Side-chain replacements in a nanobody against a Saprospiraceae NIPSNAP domain

The site on this NIPSNAP domain-containing protein, from a Saprospiraceae bacterium, poses a problem of mixed chemistry. Its loops and helices set hydrocarbon side chains right beside amides, carboxylates and exposed backbone. A binder has to cover the nonpolar surface without leaving buried polar groups short of hydrogen-bond partners. The binder here is a nanobody (VHH) of 114 residues. All structures and outcomes below are computed predictions, with no experimental check.

Target sequence: MYIARDTFHIQFGAFKNVLPGLRAAISQNLFPAAGTKILTDFTGESYRIIIEMQFNTLAEYENMLVNGMKDPAWQAWYEGFKPHVKSSNRELLKLIEM

Starting nanobody: QVQLVESGGGLVQVGGSLRLSCVVSGSFFSNFRIGWYRQAPGKRREMVADITFDGSTKYAGSVKGRFTISRDNAKKTSYLQMNNVKPEDTGVYYCRLEGNRDYWGQGTQVTVSS

The predicted pose of the binder on its target:
Amino acid sequence: MYIARDTFHIQFGAFKNVLPGLRAAISQNLFPAAGTKILTDFTGESYRIIIEMQFNTLAEYENMLVNGMKDPAWQAWYEGFKPHVKSSNRELLKLIEM
Amino acid sequence: QVQLVESGGGLVQVGGSLRLSCVVSGSFFSNFRIGWYRQAPGKRREMVADITFDGSTKYAGSVKGRFTISRDNAKKTSYLQMNNVKPEDTGVYYCRLEGNRDYWGQGTQVTVSS
């Protein structure tokens, strides 16, 4: 099991600009991974939106990278989202089974 | 809006065959795990089969060797081929798309008669 974590640093004051579109993207199943979670700061750094996606295999993750952006609805969401993003980083983590 | 519509259910004789279809609309499809579940009267819904984006499959022990799951990503469709059916295969069959959250169809009835 792998966790892809995308951390987006949102421009000051732009949360209200991005959250409606993000809620719609979730309801339209635009993120091509099971168990997708949307997180923001409760405390700490502020102005982050964190998207965590779960993948059973690296091949699923690669398929998301190659094919996930081809969906016209995803593209429409992303076009409205990216102007509000200052920077982003991506981590791919391996889940340790306890 | 994400919608899953099952079809192909009906009456089938013991030992016979039936093919179920699940068509998905309003969702990205090719990356998501899709599966078939069934529920007999008075019982819990149970997993029958699932299939990943790359075609890897998993089956419940009770159907292994008799049922085959497949998918056609271009048609956003999953198929469940049911061969050599038994009375215990009777129930409502649901498809499940494991996306951002779980999406379920409304089900299709399969009745195995002697």

Residues are numbered sequentially along each chain, not by an antibody scheme. In the starting model, the nanobody's CDR1 lies along the target's Asn29 to Ala33 loop and reaches the stretch from Asn63 to Asp71. CDR2 meets the target helix around Glu60, while CDR3 approaches Asn29, Ala34 and Gly35. Each mutant makes one replacement in the best design so far, which at first is the starting nanobody.

Mutant 1. Applied to the starting design, serine in place of Asp54 in CDR2 is predicted to disfavor binding. The aspartate has no lasting contact with the target, yet with this smaller, neutral residue the nanobody is no longer placed reliably. Contacts do not explain the loss, though the aspartate may help shape its own loop. Asp54 stays.

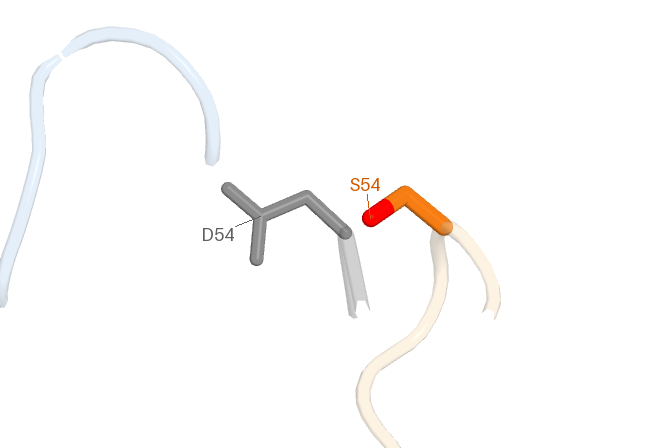
Serine in place of nanobody Asp54, with the old side chain gray and the new one orange; target residues, blue in these close-ups, are too distant to appear here. These views use one predicted model apiece and draw its polar contacts as dashes; a bond that most other predictions lack is treated as absent in the text.

Mutant 2. Here proline in place of Gly99 in CDR3 is examined. Predicted binding is diminished by it. The glycine forms a backbone-to-backbone hydrogen bond with target Gly35, and the mutant has no dependable bound arrangement. Proline adds bulk and restricts the backbone, either of which could spoil so close an approach between two chains. The glycine is kept.

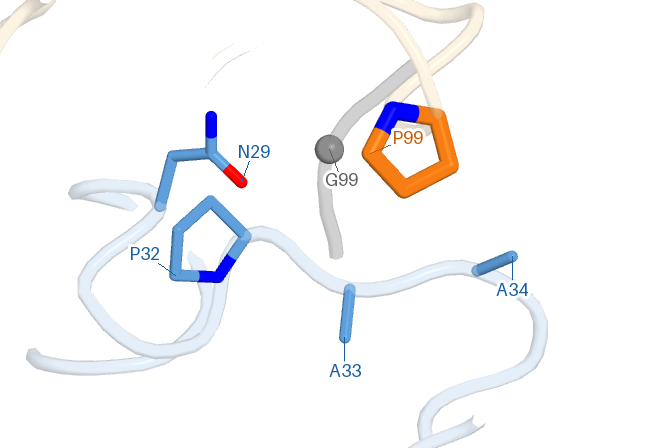
Proline in place of nanobody Gly99, near target Asn29, Pro32, Ala33 and Ala34.

Mutant 3. In terms of predicted binding, aspartate in place of Ser27 in CDR1 makes the nanobody inferior to the best design so far. The serine hydrogen-bonds to target Asn29, whereas the mutant's position on the target is uncertain. A carboxylate cannot donate a hydrogen bond as a hydroxyl can, and it is costly to strip of water, so it may suit this spot poorly. Ser27 remains.

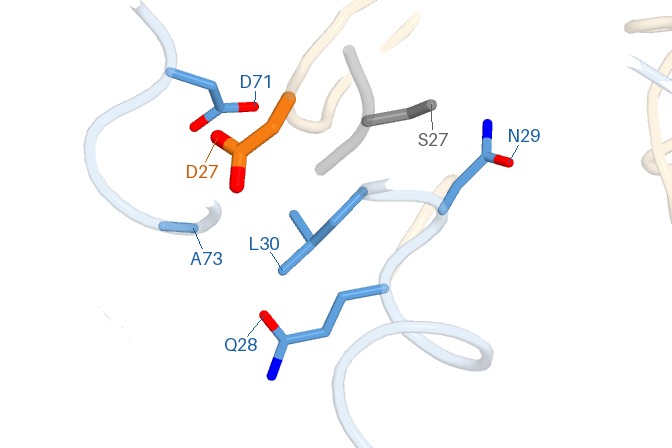
Aspartate in place of nanobody Ser27, overlaid on the earlier pose beside target Gln28, Asn29, Leu30 and Asp71.

Mutant 4. Arginine in place of the nanobody's Gly99 is expected to disfavor binding. Where glycine bonds to the backbone of target Gly35, this long, charged residue yields no trustworthy complex. Arginine is far more flexible than proline, so limited room, or a need for glycine's particular backbone angles, seems the likelier common cause. It is not adopted.

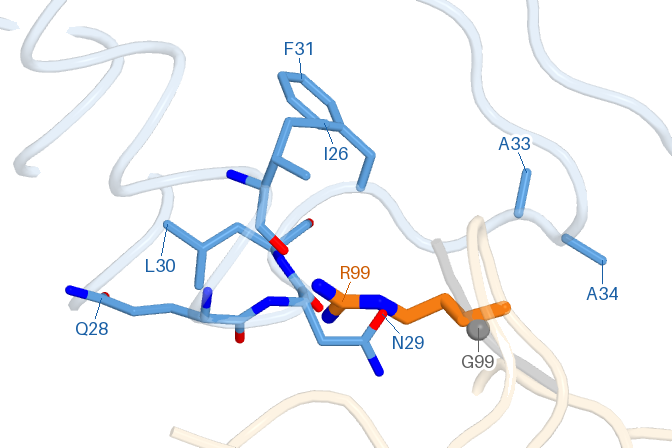
Arginine in place of nanobody Gly99, overlaid on the earlier pose among target Ile26, Asn29, Phe31, Ala33 and Ala34.

Mutant 5. The next replacement is glycine in place of Tyr103, at the end of CDR3. Modelled binding is diminished by it. The tyrosine rests against target Asn29, and without it the docking becomes unreliable. Removing the ring probably uncovers that asparagine and may also loosen the base of CDR3. The tyrosine is retained.

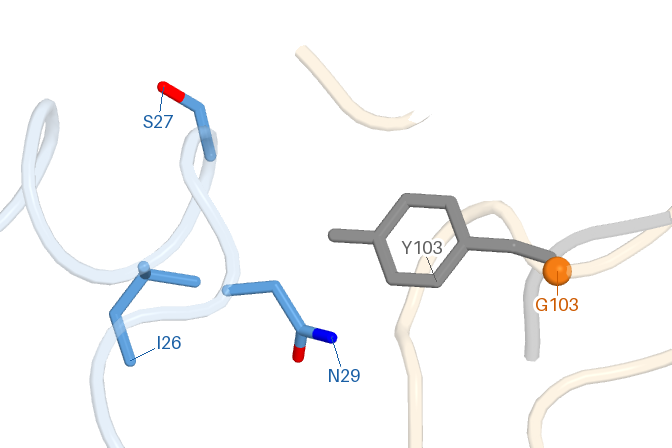
Glycine in place of nanobody Tyr103, overlaid on the earlier pose near target Ile26, Ser27 and Asn29.

Mutant 6. Proline in place of Asn100 in CDR3 presumably makes the nanobody a poorer binder than the best design so far. Asn100 lies against target Asn29 and hydrogen-bonds to it through both backbone and side chain. Proline has neither a backbone NH nor a side-chain amide, which plausibly explains why no convincing complex emerges. Asn100 stays.

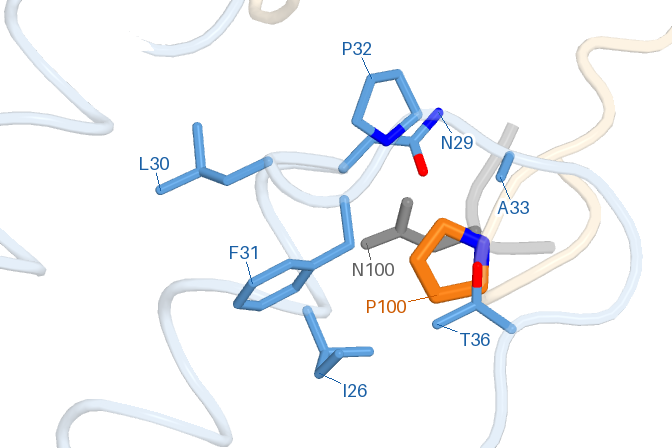
Proline in place of nanobody Asn100, with target Ile26, Asn29, Leu30, Phe31 and Pro32.

Mutant 7. Applied to the best design so far, alanine in place of Gly99 is computed to disfavor binding. A single added methyl group is enough to turn a model with a backbone bond to target Gly35 into one with no secure placement. Taken with proline and arginine, this suggests that the position needs glycine's small size or conformational freedom. Gly99 stays.

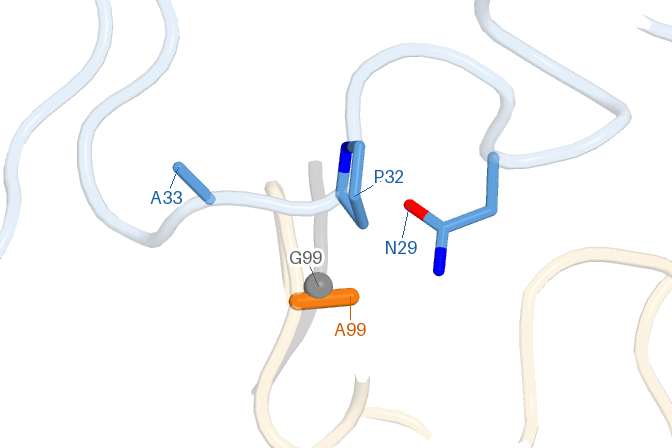
Alanine in place of nanobody Gly99, near target Asn29, Pro32 and Ala33.

Mutant 8. Here leucine in place of Phe53 in CDR2 is examined. Binding is predicted to be diminished by it. The phenyl ring lies across Ala59, Glu60 and Asn63 of the target helix, while the leucine mutant finds no clear seat. Hydrophobicity alone is apparently not enough, and a broad, flat ring may cover this surface better than a branched chain. Phe53 is kept.

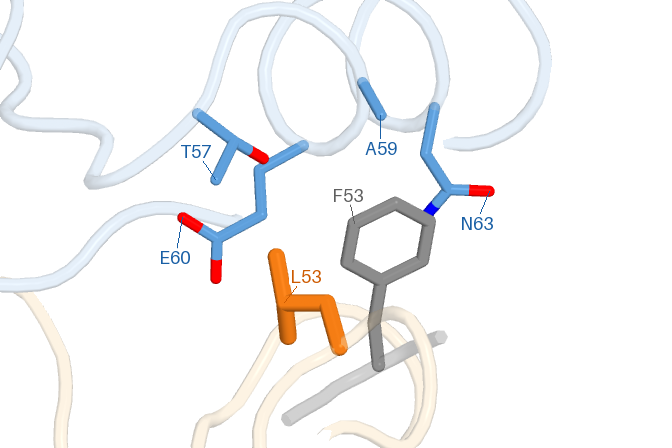
Leucine in place of nanobody Phe53, overlaid on the earlier pose by target Thr57, Ala59, Glu60 and Asn63.

Mutant 9. For predicted binding, asparagine in place of Arg101 in CDR3 leaves the nanobody on par with the best design so far. The arginine only grazes target Ser27, and the asparagine makes similarly faint contact with target Ile26 and Asn29. Neither length nor positive charge seems to matter much at this edge of the interface. With nothing gained, Arg101 remains.

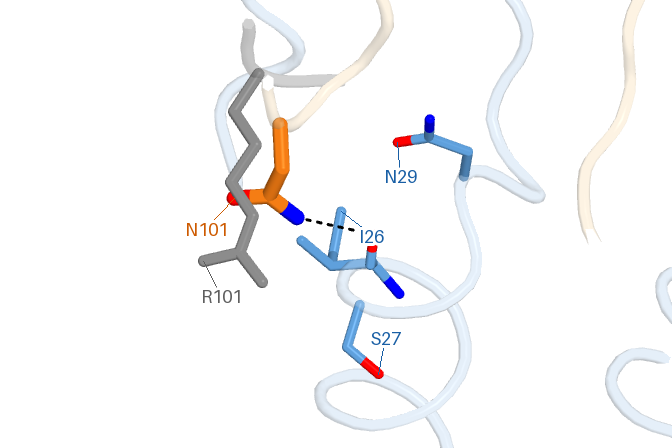
Asparagine in place of nanobody Arg101, near target Ile26, Ser27 and Asn29.

Mutant 10. Lysine in place of the same Arg101 is modelled as roughly binding-neutral. It keeps the charge but gives up the glancing contact with target Ser27 and forms no persistent one of its own. This supports the view that the side chain contributes little here. The lysine is not carried forward.

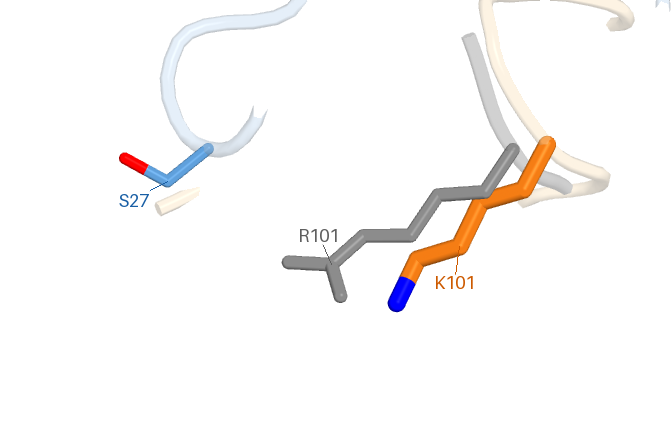
Lysine in place of nanobody Arg101, near target Ser27.

Mutant 11. This mutant carries aspartate in place of Thr52 in CDR2. Computed binding is diminished by it. The threonine has no consistent partner on the target, and the added carboxylate leaves the complex poorly defined. No lost contact accounts for this result. The design keeps Thr52 at this step.

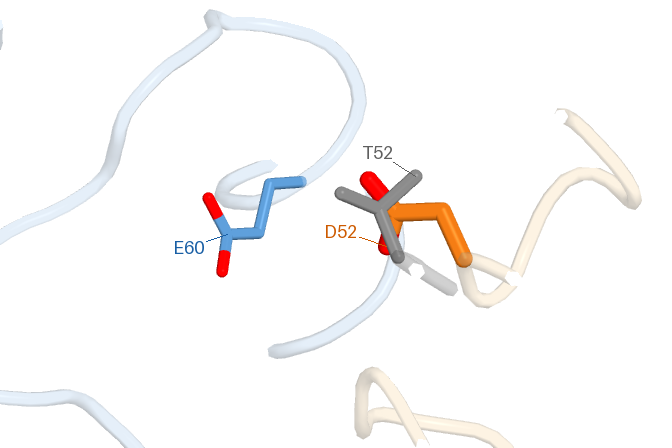
Aspartate in place of nanobody Thr52, near target Glu60.

Mutant 12. Valine in place of Arg33 in CDR1 presumably makes the nanobody inferior in binding to the best design so far. The arginine merely brushes target Asn56, yet the valine mutant cannot be positioned with confidence. So light a contact is a thin explanation, and the arginine's charge or its support of neighboring loops may matter more. Arg33 stays.

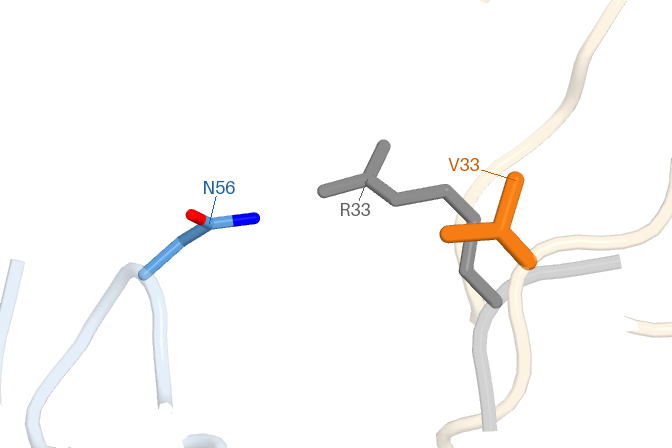
Valine in place of nanobody Arg33, near target Asn56.

Mutant 13. Isoleucine in place of Arg33 is predicted to disfavor binding. The faint contact with target Asn56 again gives way to an uncertain complex. Both replacements at this position are nonpolar and branched next to the backbone, so they cannot tell us whether charge, reach or shape is what counts. The arginine is retained.

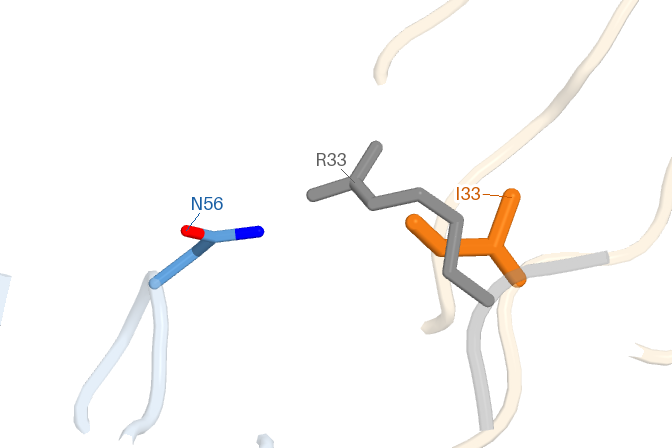
Isoleucine in place of nanobody Arg33, near target Asn56.

Mutant 14. Here asparagine in place of Phe32 in CDR1 is examined. Predicted binding is greatly enhanced by it. The phenyl ring sits against target Asn29, Pro32 and Ala33, whereas the new amide hydrogen-bonds to Asn29 and to the backbone of Pro32. It likely satisfies polar groups that the ring could only cover. Elsewhere, the nanobody's Gly99 gains a backbone-to-backbone bond with target Ala34, its Asn31 loses a bond to the target's Pro32 backbone, and its Glu98 leaves target Ala34. This mutant becomes the best design so far.

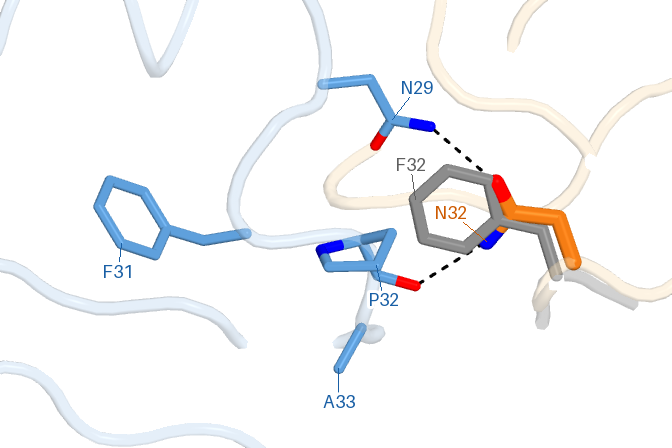
Asparagine in place of nanobody Phe32, with target Asn29, Phe31, Pro32 and Ala33.

Mutant 15. In terms of predicted binding, isoleucine in place of Phe28 in CDR1 makes the nanobody superior to the best design so far. Both residues use their backbone to hydrogen-bond to target Asn29, and both touch target Pro32, Gly68 and Asp71. Isoleucine gives up the target's Asn67 but reaches its Leu30, Met64 and Trp74, suggesting that the branched chain fits this hydrophobic pocket better than a flat ring. The nanobody also gains a hydrogen bond from its Ser30 backbone to target Asn63 and a salt bridge from its framework Lys76 to target Asp71, while the bond between its Gly99 and target Ala34 disappears. Ile28 is carried forward with Asn32.

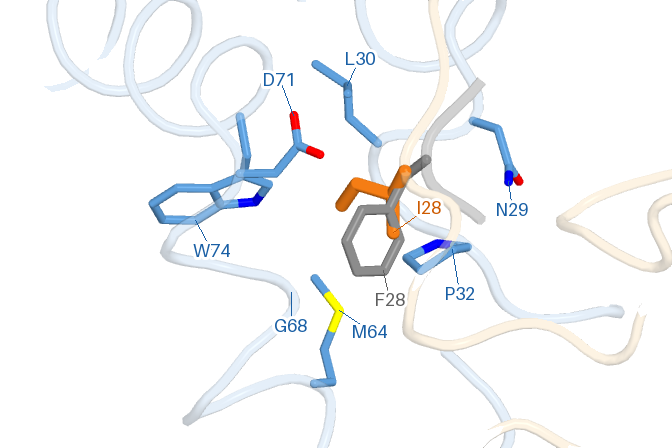
Isoleucine in place of nanobody Phe28, among target Asn29, Leu30, Pro32, Met64, Gly68, Asp71 and Trp74.

Mutant 16. Applied to the design with Ile28 and Asn32, serine in place of Asp54 is expected to disfavor binding strongly. The aspartate still has no stable contact with the target, and the serine mutant again lacks a credible bound arrangement. A loss in both backgrounds points to an indirect role, perhaps holding the CDR2 turn that presents the nanobody's Phe53. Asp54 stays.

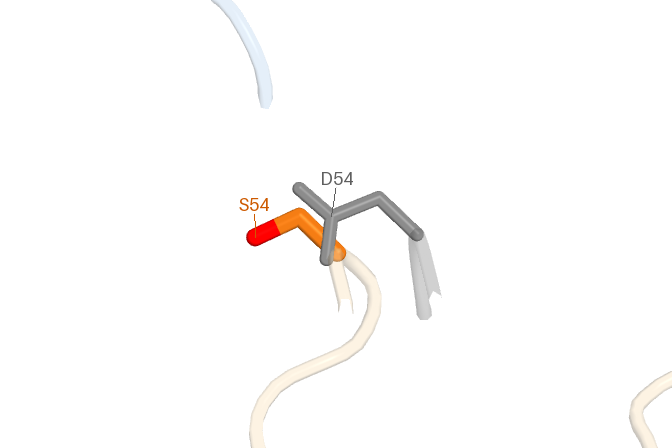
Serine in place of nanobody Asp54, with no target residue near enough to draw.

Mutant 17. Now threonine in place of Ser30 in CDR1 is examined. Modelled binding is diminished by it. Either residue hydrogen-bonds through its backbone to target Asn63, but with threonine the nanobody's Ile28 loses its backbone bond to target Asn29. The extra methyl group may nudge CDR1 out of its preferred shape. Ser30 is kept.

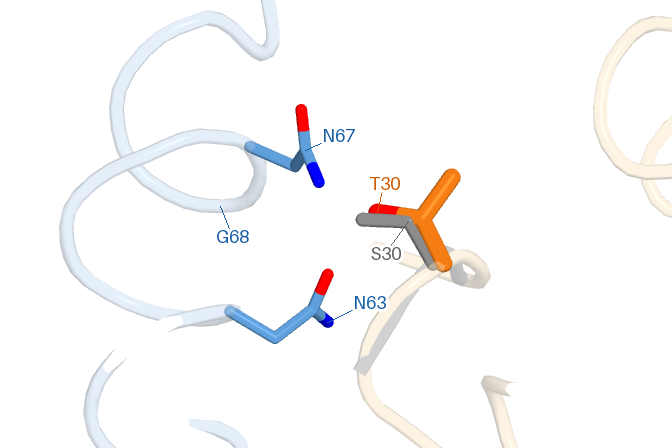
Threonine in place of nanobody Ser30, near target Asn63, Asn67 and Gly68.

Mutant 18. Aspartate in place of Thr52, now alongside Ile28 and Asn32, presumably makes the nanobody a better binder than the best design so far. Neither threonine nor aspartate holds a contact with the target, so the interface offers no direct explanation. The same replacement is unfavorable in mutant 11, which suggests that its effect depends on the altered CDR1, though the roles of Ile28 and Asn32 cannot be separated. Asp52 is adopted.

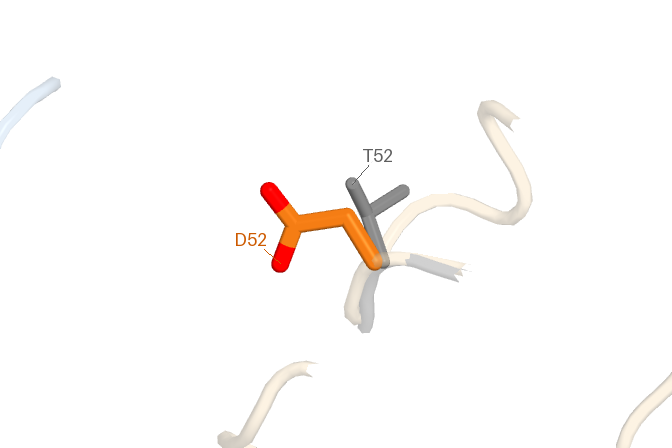
Aspartate in place of nanobody Thr52, with no target residue close enough to appear.

The best design overall is mutant 18, which differs from the start by Ile28, Asn32 and Asp52. It is predicted to bind far better than the starting nanobody, and its interface is modelled with confidence.

Final nanobody: QVQLVESGGGLVQVGGSLRLSCVVSGSIFSNNRIGWYRQAPGKRREMVADIDFDGSTKYAGSVKGRFTISRDNAKKTSYLQMNNVKPEDTGVYYCRLEGNRDYWGQGTQVTVSS

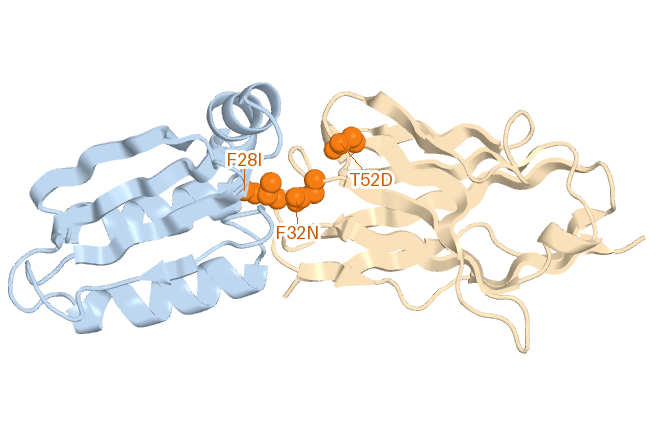
The whole final complex, with the target pale blue, the nanobody pale orange and the side chains that differ from the start as orange spheres.

The predictions favor a binder that gives the target's Asn29 to Pro32 loop polar partners and fills the adjoining hydrophobic pocket. Target Asn29 is the hub: the nanobody's Ser27, Asn32, Asn100 and Ile28 backbone hydrogen-bond to it, and Tyr103 covers it. Position 32 does better with a small amide than with a phenyl ring, while position 28 prefers a branched aliphatic chain against target Leu30, Met64 and Trp74. Along the target helix, the models favor an aromatic ring at nanobody position 53 and serine at 30. The nanobody's Asn31 bonds to target Asn63 and Met64, and its Lys76 pairs with target Asp71, though neither is tested by replacement.

The predictions argue against adding a side chain at nanobody position 99, or placing aspartate at 27, threonine at 30, leucine at 53, proline at 100 or glycine at 103. They also favor keeping Arg33 and Asp54 despite little or no target contact, whereas position 101 tolerates asparagine or lysine. Most of these preferences are tested only in the starting design, and they can shift: aspartate at 52 is favored only once CDR1 carries Ile28 and Asn32.